Shaping a minibinder to a polymerase nucleotidyl transferase domain-containing protein

A phenylalanine projects from a helix of the target, a polymerase nucleotidyl transferase domain-containing protein from Pseudomonadota, on a largely hydrophobic face bordered by aspartates. A 92-residue minibinder lays its second and third helices against this face. All structures and binding outcomes described here are computed rather than measured.

Target sequence: MARHHATFSTRSAKRAAEIFVDRLRDRYDVERAILFGSRARGDHRPDSDVDLAIVLRGERQDFIGTKLDMAGIAFDVMLETGLLVQAFPIWGDDLAHPERFANPTLIRAIASEGIGVA

Starting binder sequence: QRESRRERFAKMRRFKERFREFAREIEDSDDDDDPEFRRYKRQLIREVRDYINILEAAIRNGEDGDGAVEVTERYFERVRDHFDRFQRRRRR

Here is the predicted structure of the unmutated complex.
Amino acid sequence: MARHHATFSTRSAKRAAEIFVDRLRDRYDVERAILFGSRARGDHRPDSDVDLAIVLRGERQDFIGTKLDMAGIAFDVMLETGLLVQAFPIWGDDLAHPERFANPTLIRAIASEGIGVA
Amino acid sequence: QRESRRERFAKMRRFKERFREFAREIEDSDDDDDPEFRRYKRQLIREVRDYINILEAAIRNGEDGDGAVEVTERYFERVRDHFDRFQRRRRR
């Protein structure tokens, strides 16, 4: 019982992240995806959001348009999987410069607690 | 042909307000005896509010993005339509 529930929960979040990243790669050069937040810490509920930092290759592009586009893709994934992916685009060198973000604490949390998942 | 920066932000502010109204509509919808809709409703509200926060930050910081208005419009239409169809299916 417990083993199956943990496996299904982990498999469901992994599946949602994989579907989401696969769809992103049609439009973006994704270097890697980093799971963070409650699922990375292990204190999530079965229906907790899947928080993903999406590391993109290349120079920083329009953050707002990218974030909005990713939210649209996340809606489609939610319909398929029942899990909401909360995506956060990051261009490679941004992880070294948390001060560039409106929420530097978030960037530091991704760097410290994140788990690579794609 | 290109919209001015001022026009883009005016549209973004209008969509922000439309999303806020929609979020209130979702919150106010009757979910008695329907745990599937309650779960869907909860997730949809979180998604819509995240989108509002992105628009607010962009407006506050003076950040404009090419195509952001178009993406926002398509997203709003899809989400609104999906909610309306879900509501129609669950009524008896």

The Tyr51Asn/Ala58Met mutant is predicted to engage the target far less strongly than the starting design. On the binder's second helix, Tyr51 originally lies against target Leu68 and Ala71, and Ala58 against target Ile64. The mutant cannot be placed reliably, so its contacts are unknown. Lost aromatic packing or crowding by methionine could be responsible.

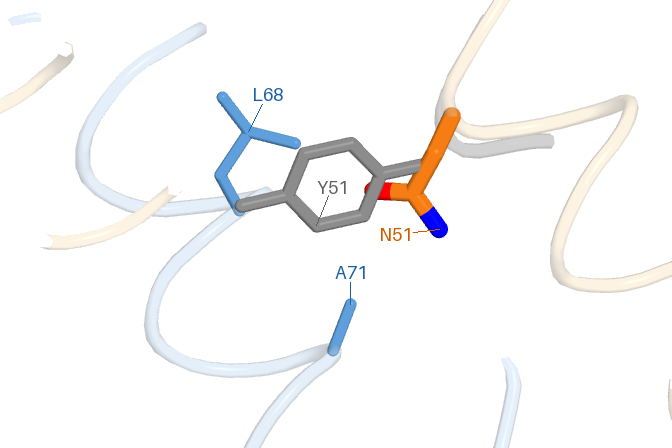
Tyr51Asn beside target Leu68 and Ala71, with the old side chain gray, the new one orange and target residues blue. These views use one predicted model apiece and draw its polar contacts as dashes; only those that persist from model to model count as bonds in the text.

Gln43Ile gives a looser predicted binder than the starting design. The second-helix glutamine hydrogen-bonds to the backbone of target Gly82, whereas isoleucine rests on target Met78. Binder Arg78 also loses its hydrogen bond to the backbone of target Gly72. The new packing apparently fails to repay these losses.

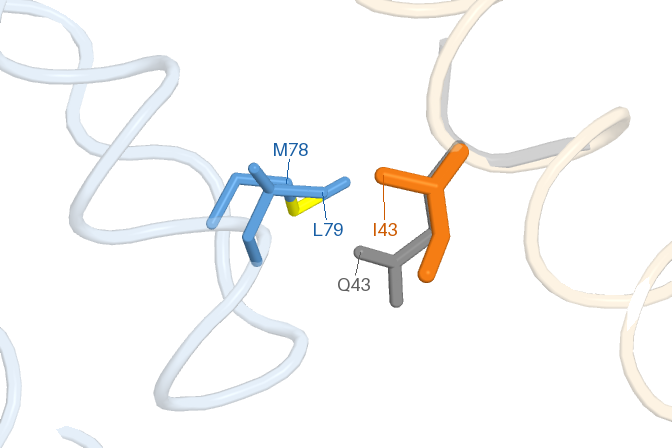
Gln43Ile near target Met78 and Leu79, with the old binder superimposed on the new pose.

With Asn61Ile, the binder's hold on the target is expected to tighten. Neither side chain, at the end of the second helix, touches the target consistently, so the contacts do not explain the gain. The mutation is carried forward into the best design so far.

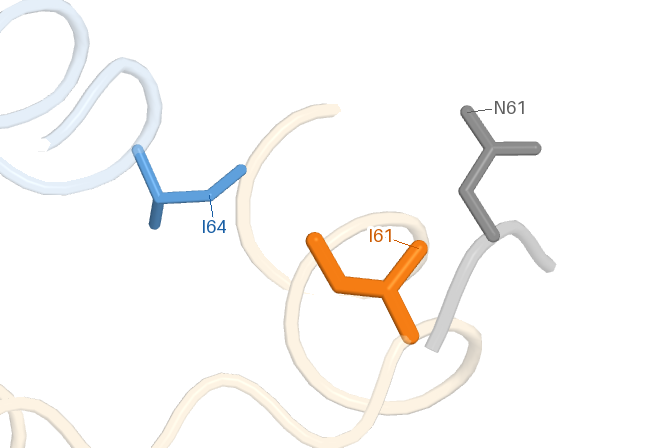
Asn61Ile near target Ile64.

Modelling suggests that Leu44Ala leaves affinity much lower than that of the best design so far. Leucine reaches from the second helix onto target Phe75, while alanine only grazes target Met78. New packing elsewhere, including binder Tyr40 on target Leu79, does not compensate, which suggests that covering the phenylalanine matters.

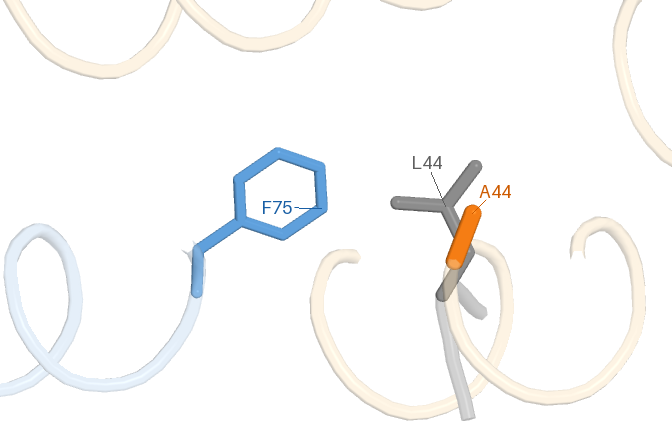
Leu44Ala beside target Phe75.

When Gln43Leu/Gly67Arg is set against the best design so far, its predicted binding is superior. Binder Leu43 gives up the glutamine's hydrogen bond but packs against target Met78 and Gly82. On the third helix, where glycine has no lasting contact, Arg67 forms salt bridges with target Asp62 and Asp69, hydrogen-bonds to target Tyr28 and Thr66, and lies over target Gly65. Binder Asp50 also gains contact with target Gln86. Arginine suits this acidic patch, although neither mutation is tested alone. Both are kept.

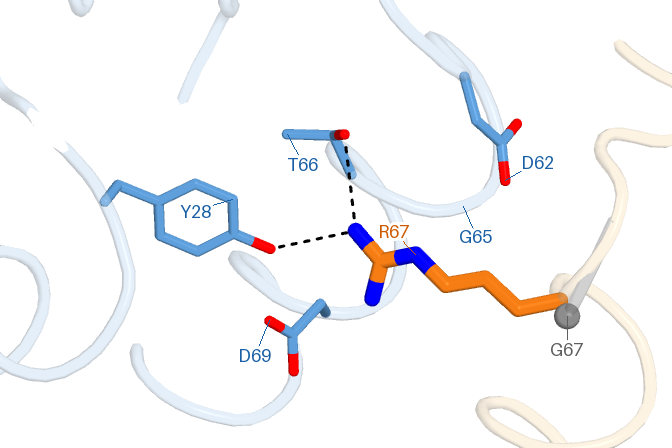
Gly67Arg among target Tyr28, Asp62, Gly65, Thr66 and Asp69, with the old binder superimposed on the new pose.

The Thr72Ala mutant is computed to engage the target less strongly than the best design so far. The third-helix threonine only brushes target Leu68, and alanine makes no consistent contact. Binder Asp50 also leaves target Gln86, so the effect may be indirect, through the seating of the helices.

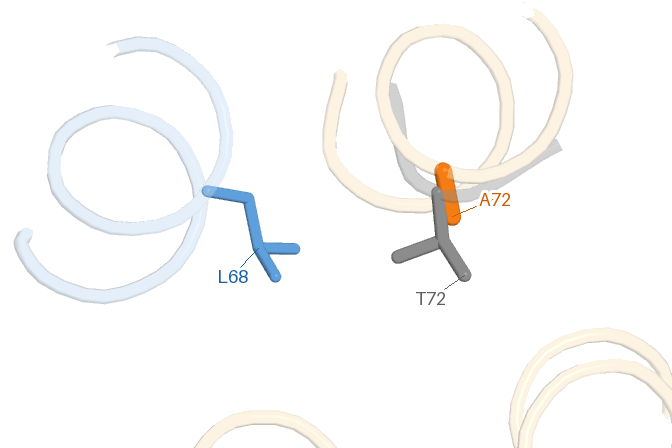
Thr72Ala near target Leu68.

Arg39His/Tyr51Arg yields a far looser predicted binder than the best design so far. Binder position 39 merely skims the target with either side chain. Binder Arg51 still meets target Leu68 and Ala71, but puts a charge where an aromatic ring covered nonpolar surface. That mismatch is a plausible cause, though it is not isolated. Binder Arg67 also loses its links to target Tyr28 and Asp69.

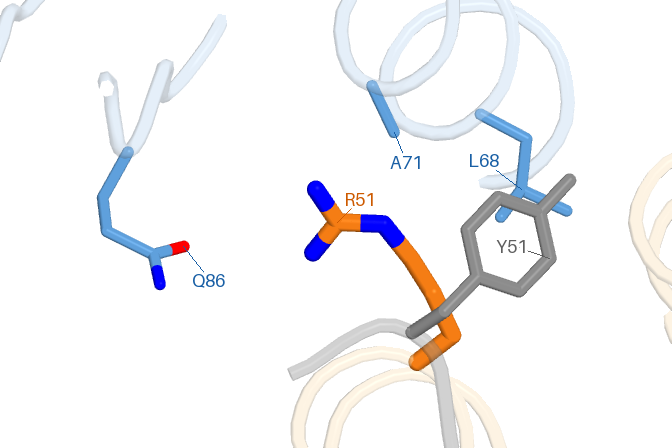
Tyr51Arg beside target Leu68, Ala71 and Gln86.

With Arg46Asp/Glu47Leu on the second helix, the binder's hold is expected to stay about the same. Arg46 forms a salt bridge with target Asp49 and a hydrogen bond to the backbone of target Asp47; aspartate replaces these with an encounter between like charges. Binder Leu47 keeps the glutamate's contacts with target Phe75 and Leu84, and its better hydrophobic match may offset the repulsion. The pair is not retained.

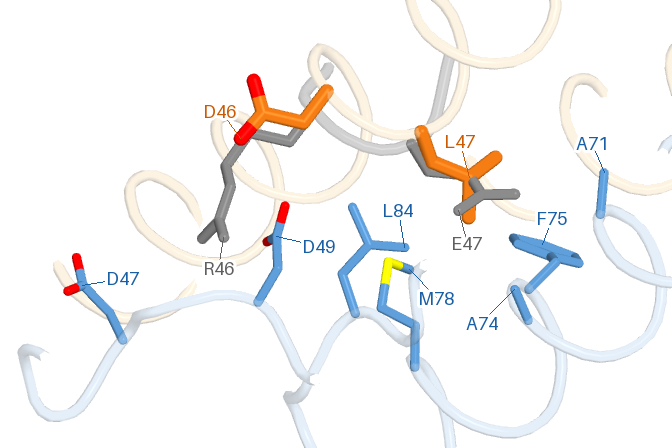
Arg46Asp/Glu47Leu near target Asp47, Asp49, Phe75, Met78 and Leu84.

The Tyr40Met mutant is predicted to associate less readily than the best design so far. The second-helix tyrosine leans on target Leu79, whereas methionine makes only glancing contact with target Met78, and binder Asp50 parts from target Gln86. A broad, rigid ring probably covers this end of the target helix better than a flexible chain.

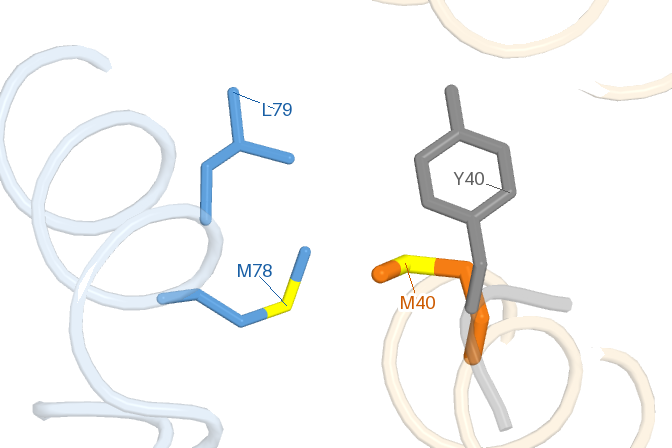
Tyr40Met beside target Met78 and Leu79.

Modelling indicates that Leu44Phe/Tyr75Gln leaves affinity far below that of the best design so far. Binder Phe44 retains contact with target Phe75 and adds target Leu79. On the third helix, however, Tyr75 covers target Gly72 and Phe75, while glutamine scarcely reaches the glycine. A helical glycine leaves a flat surface suited to a ring, so losing tyrosine is plausibly costly, although the bulk of Phe44 may contribute.

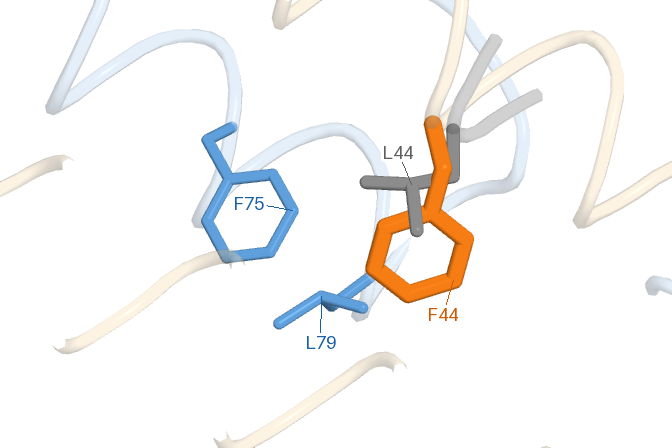
Leu44Phe beside target Phe75 and Leu79.

When Val79Ala/His82Gly is compared with the best design so far, its predicted binding is greatly inferior. Both original third-helix residues press on target Phe75, and His82 also meets target Leu79. No dependable arrangement emerges for the mutant. The truncations probably uncover the phenylalanine, and glycine may also weaken the binder's helix.

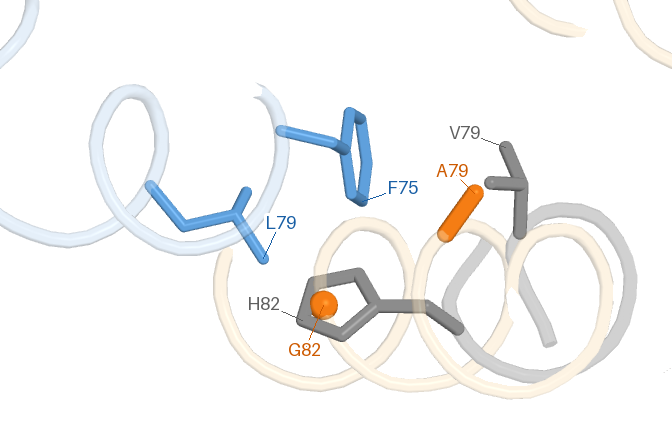
Val79Ala/His82Gly near target Phe75 and Leu79.

The Ala57Glu mutant is predicted to engage the target about as strongly as the best design so far. Neither residue at this second-helix position makes a persistent contact, so the added charge appears to find no partner. The mutation is not adopted.

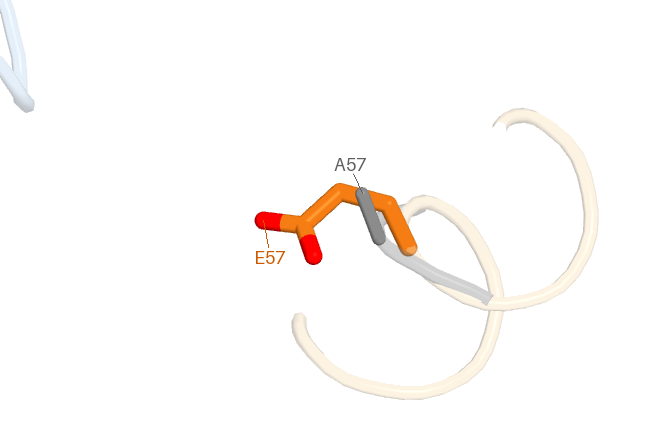
Ala57Glu, with no target residue close enough to be drawn.

Arg46Glu/Val79Leu produces a much looser predicted binder than the best design so far. Glutamate forfeits the arginine's bonds to target Asp47 and Asp49 and brings negative charge near the latter. Binder Leu79 remains on target Phe75, while binder Arg67 loses its salt bridge to target Asp62. Since aspartate at position 46 is tolerated alongside Glu47Leu, charge reversal may not be the whole cause. Either that compensation is missing here, or the larger leucine fits poorly.

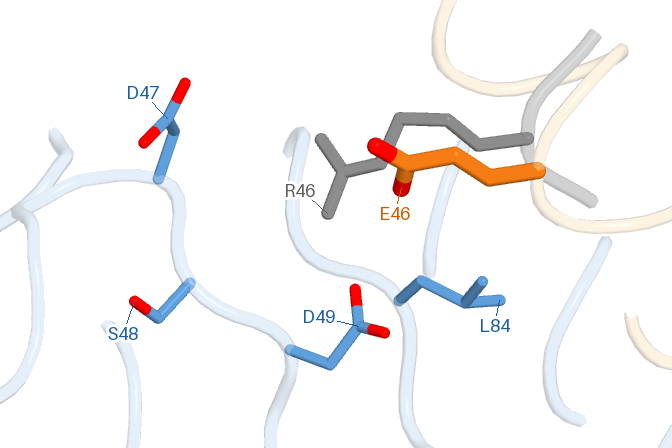
Arg46Glu beside target Asp47, Ser48, Asp49 and Leu84.

With Ile54Trp/Gly65Tyr, the binder's hold is expected to loosen greatly. Ile54, on the second helix, sits against target Leu68, and Gly65, in the following loop, lightly touches target Asp62. The mutant's placement is too uncertain to assign contacts. Tryptophan may be too large for the space, or the loop may not accommodate tyrosine.

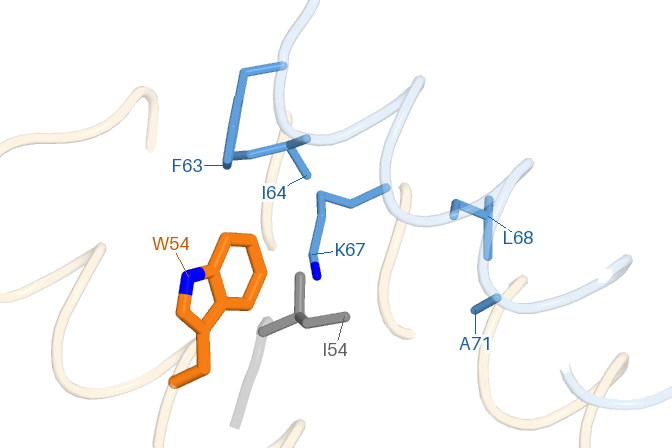
Ile54Trp among target Phe63, Ile64, Lys67, Leu68 and Ala71.

The Glu47Ala/Gly65Ala mutant is computed to associate about as readily as the best design so far. Binder position 47 exchanges contact with target Phe75 and Leu84 for target Met78, and binder Ala65 settles against target Ile64. Neither original residue appears essential, but the pair is not carried forward.

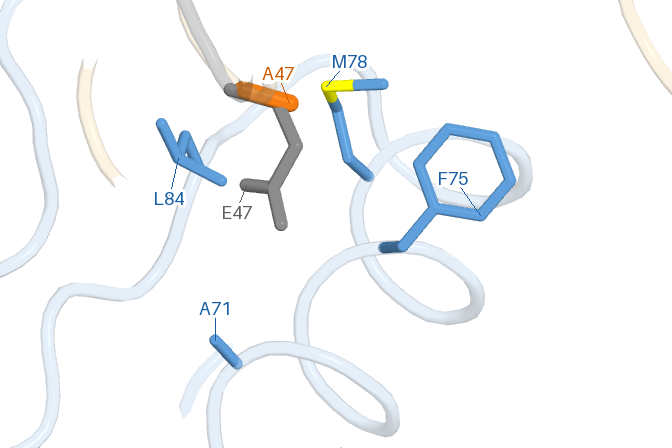
Glu47Ala near target Ala71, Phe75, Met78 and Leu84.

Modelling suggests that Ala57Glu/Ala58Gly raises affinity above that of the best design so far. Glycine surrenders most of Ala58's contact with target Ile64, but binder Glu57 now packs there and forms a salt bridge with target Lys67. Binder Ile61 also reaches target Ile64, and binder Glu63 hydrogen-bonds to the backbone of target Phe63. Because Ala57Glu alone changes little, the gain appears to depend on glycine, perhaps because removing a methyl group lets the end of the helix approach more closely. Both mutations are kept.

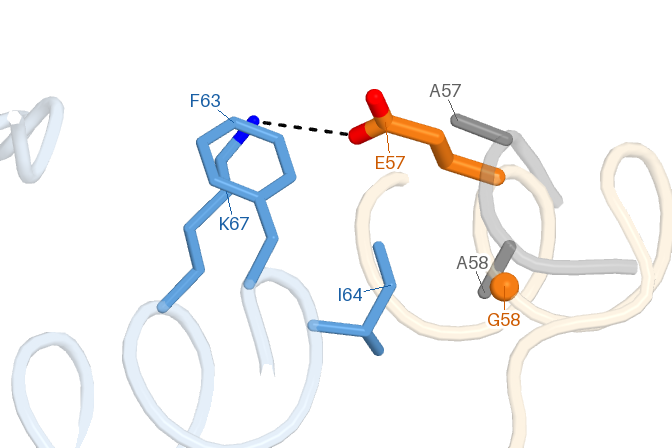
Ala57Glu/Ala58Gly beside target Phe63, Ile64 and Lys67.

The best design overall carries Gln43Leu/Ala57Glu/Ala58Gly/Asn61Ile/Gly67Arg. Its interface is modelled with confidence, and its predicted binding is far better than that of the starting design.

Final binder sequence: QRESRRERFAKMRRFKERFREFAREIEDSDDDDDPEFRRYKRLLIREVRDYINILEEGIRIGEDGDRAVEVTERYFERVRDHFDRFQRRRRR

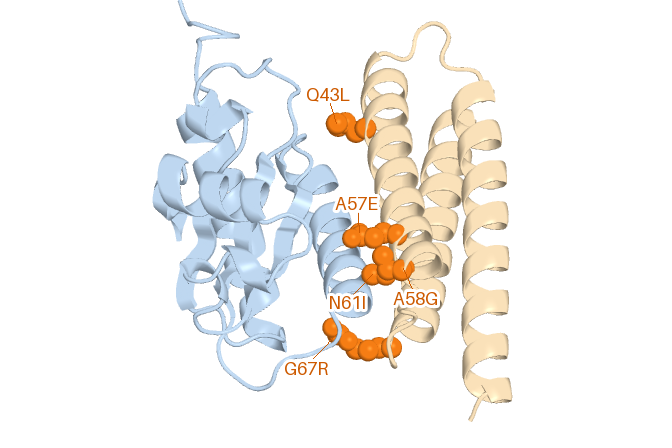
The whole final complex, with the target pale blue, the binder pale orange and side chains that differ from the start as orange spheres.

The predictions favor a binder that covers the target's hydrophobic helix with closely fitted side chains. Binder Leu44, Tyr75, Val79 and His82 surround target Phe75, with aromatic Tyr40 on target Leu79 and aliphatic Leu43 on target Met78. Binder Tyr51 and Ile54 cover target Leu68, and threonine is preferred to alanine at nearby binder position 72. Single mutations support Tyr40, Leu44 and Thr72, while the evidence for the others comes from pairs.

At the rim, the predictions favor complementary charges: binder Arg67 for target Asp62 and Asp69, probably binder Arg46 for target Asp49, and binder Glu57, accompanied by Gly58, for target Lys67. Hydrophobic Ile61 on the binder completes the packing around target Ile64, while binder position 47 appears permissive. The changes to avoid are those that shrink the core side chains, replace their rings with polar or charged groups, or add bulk where the helices already meet.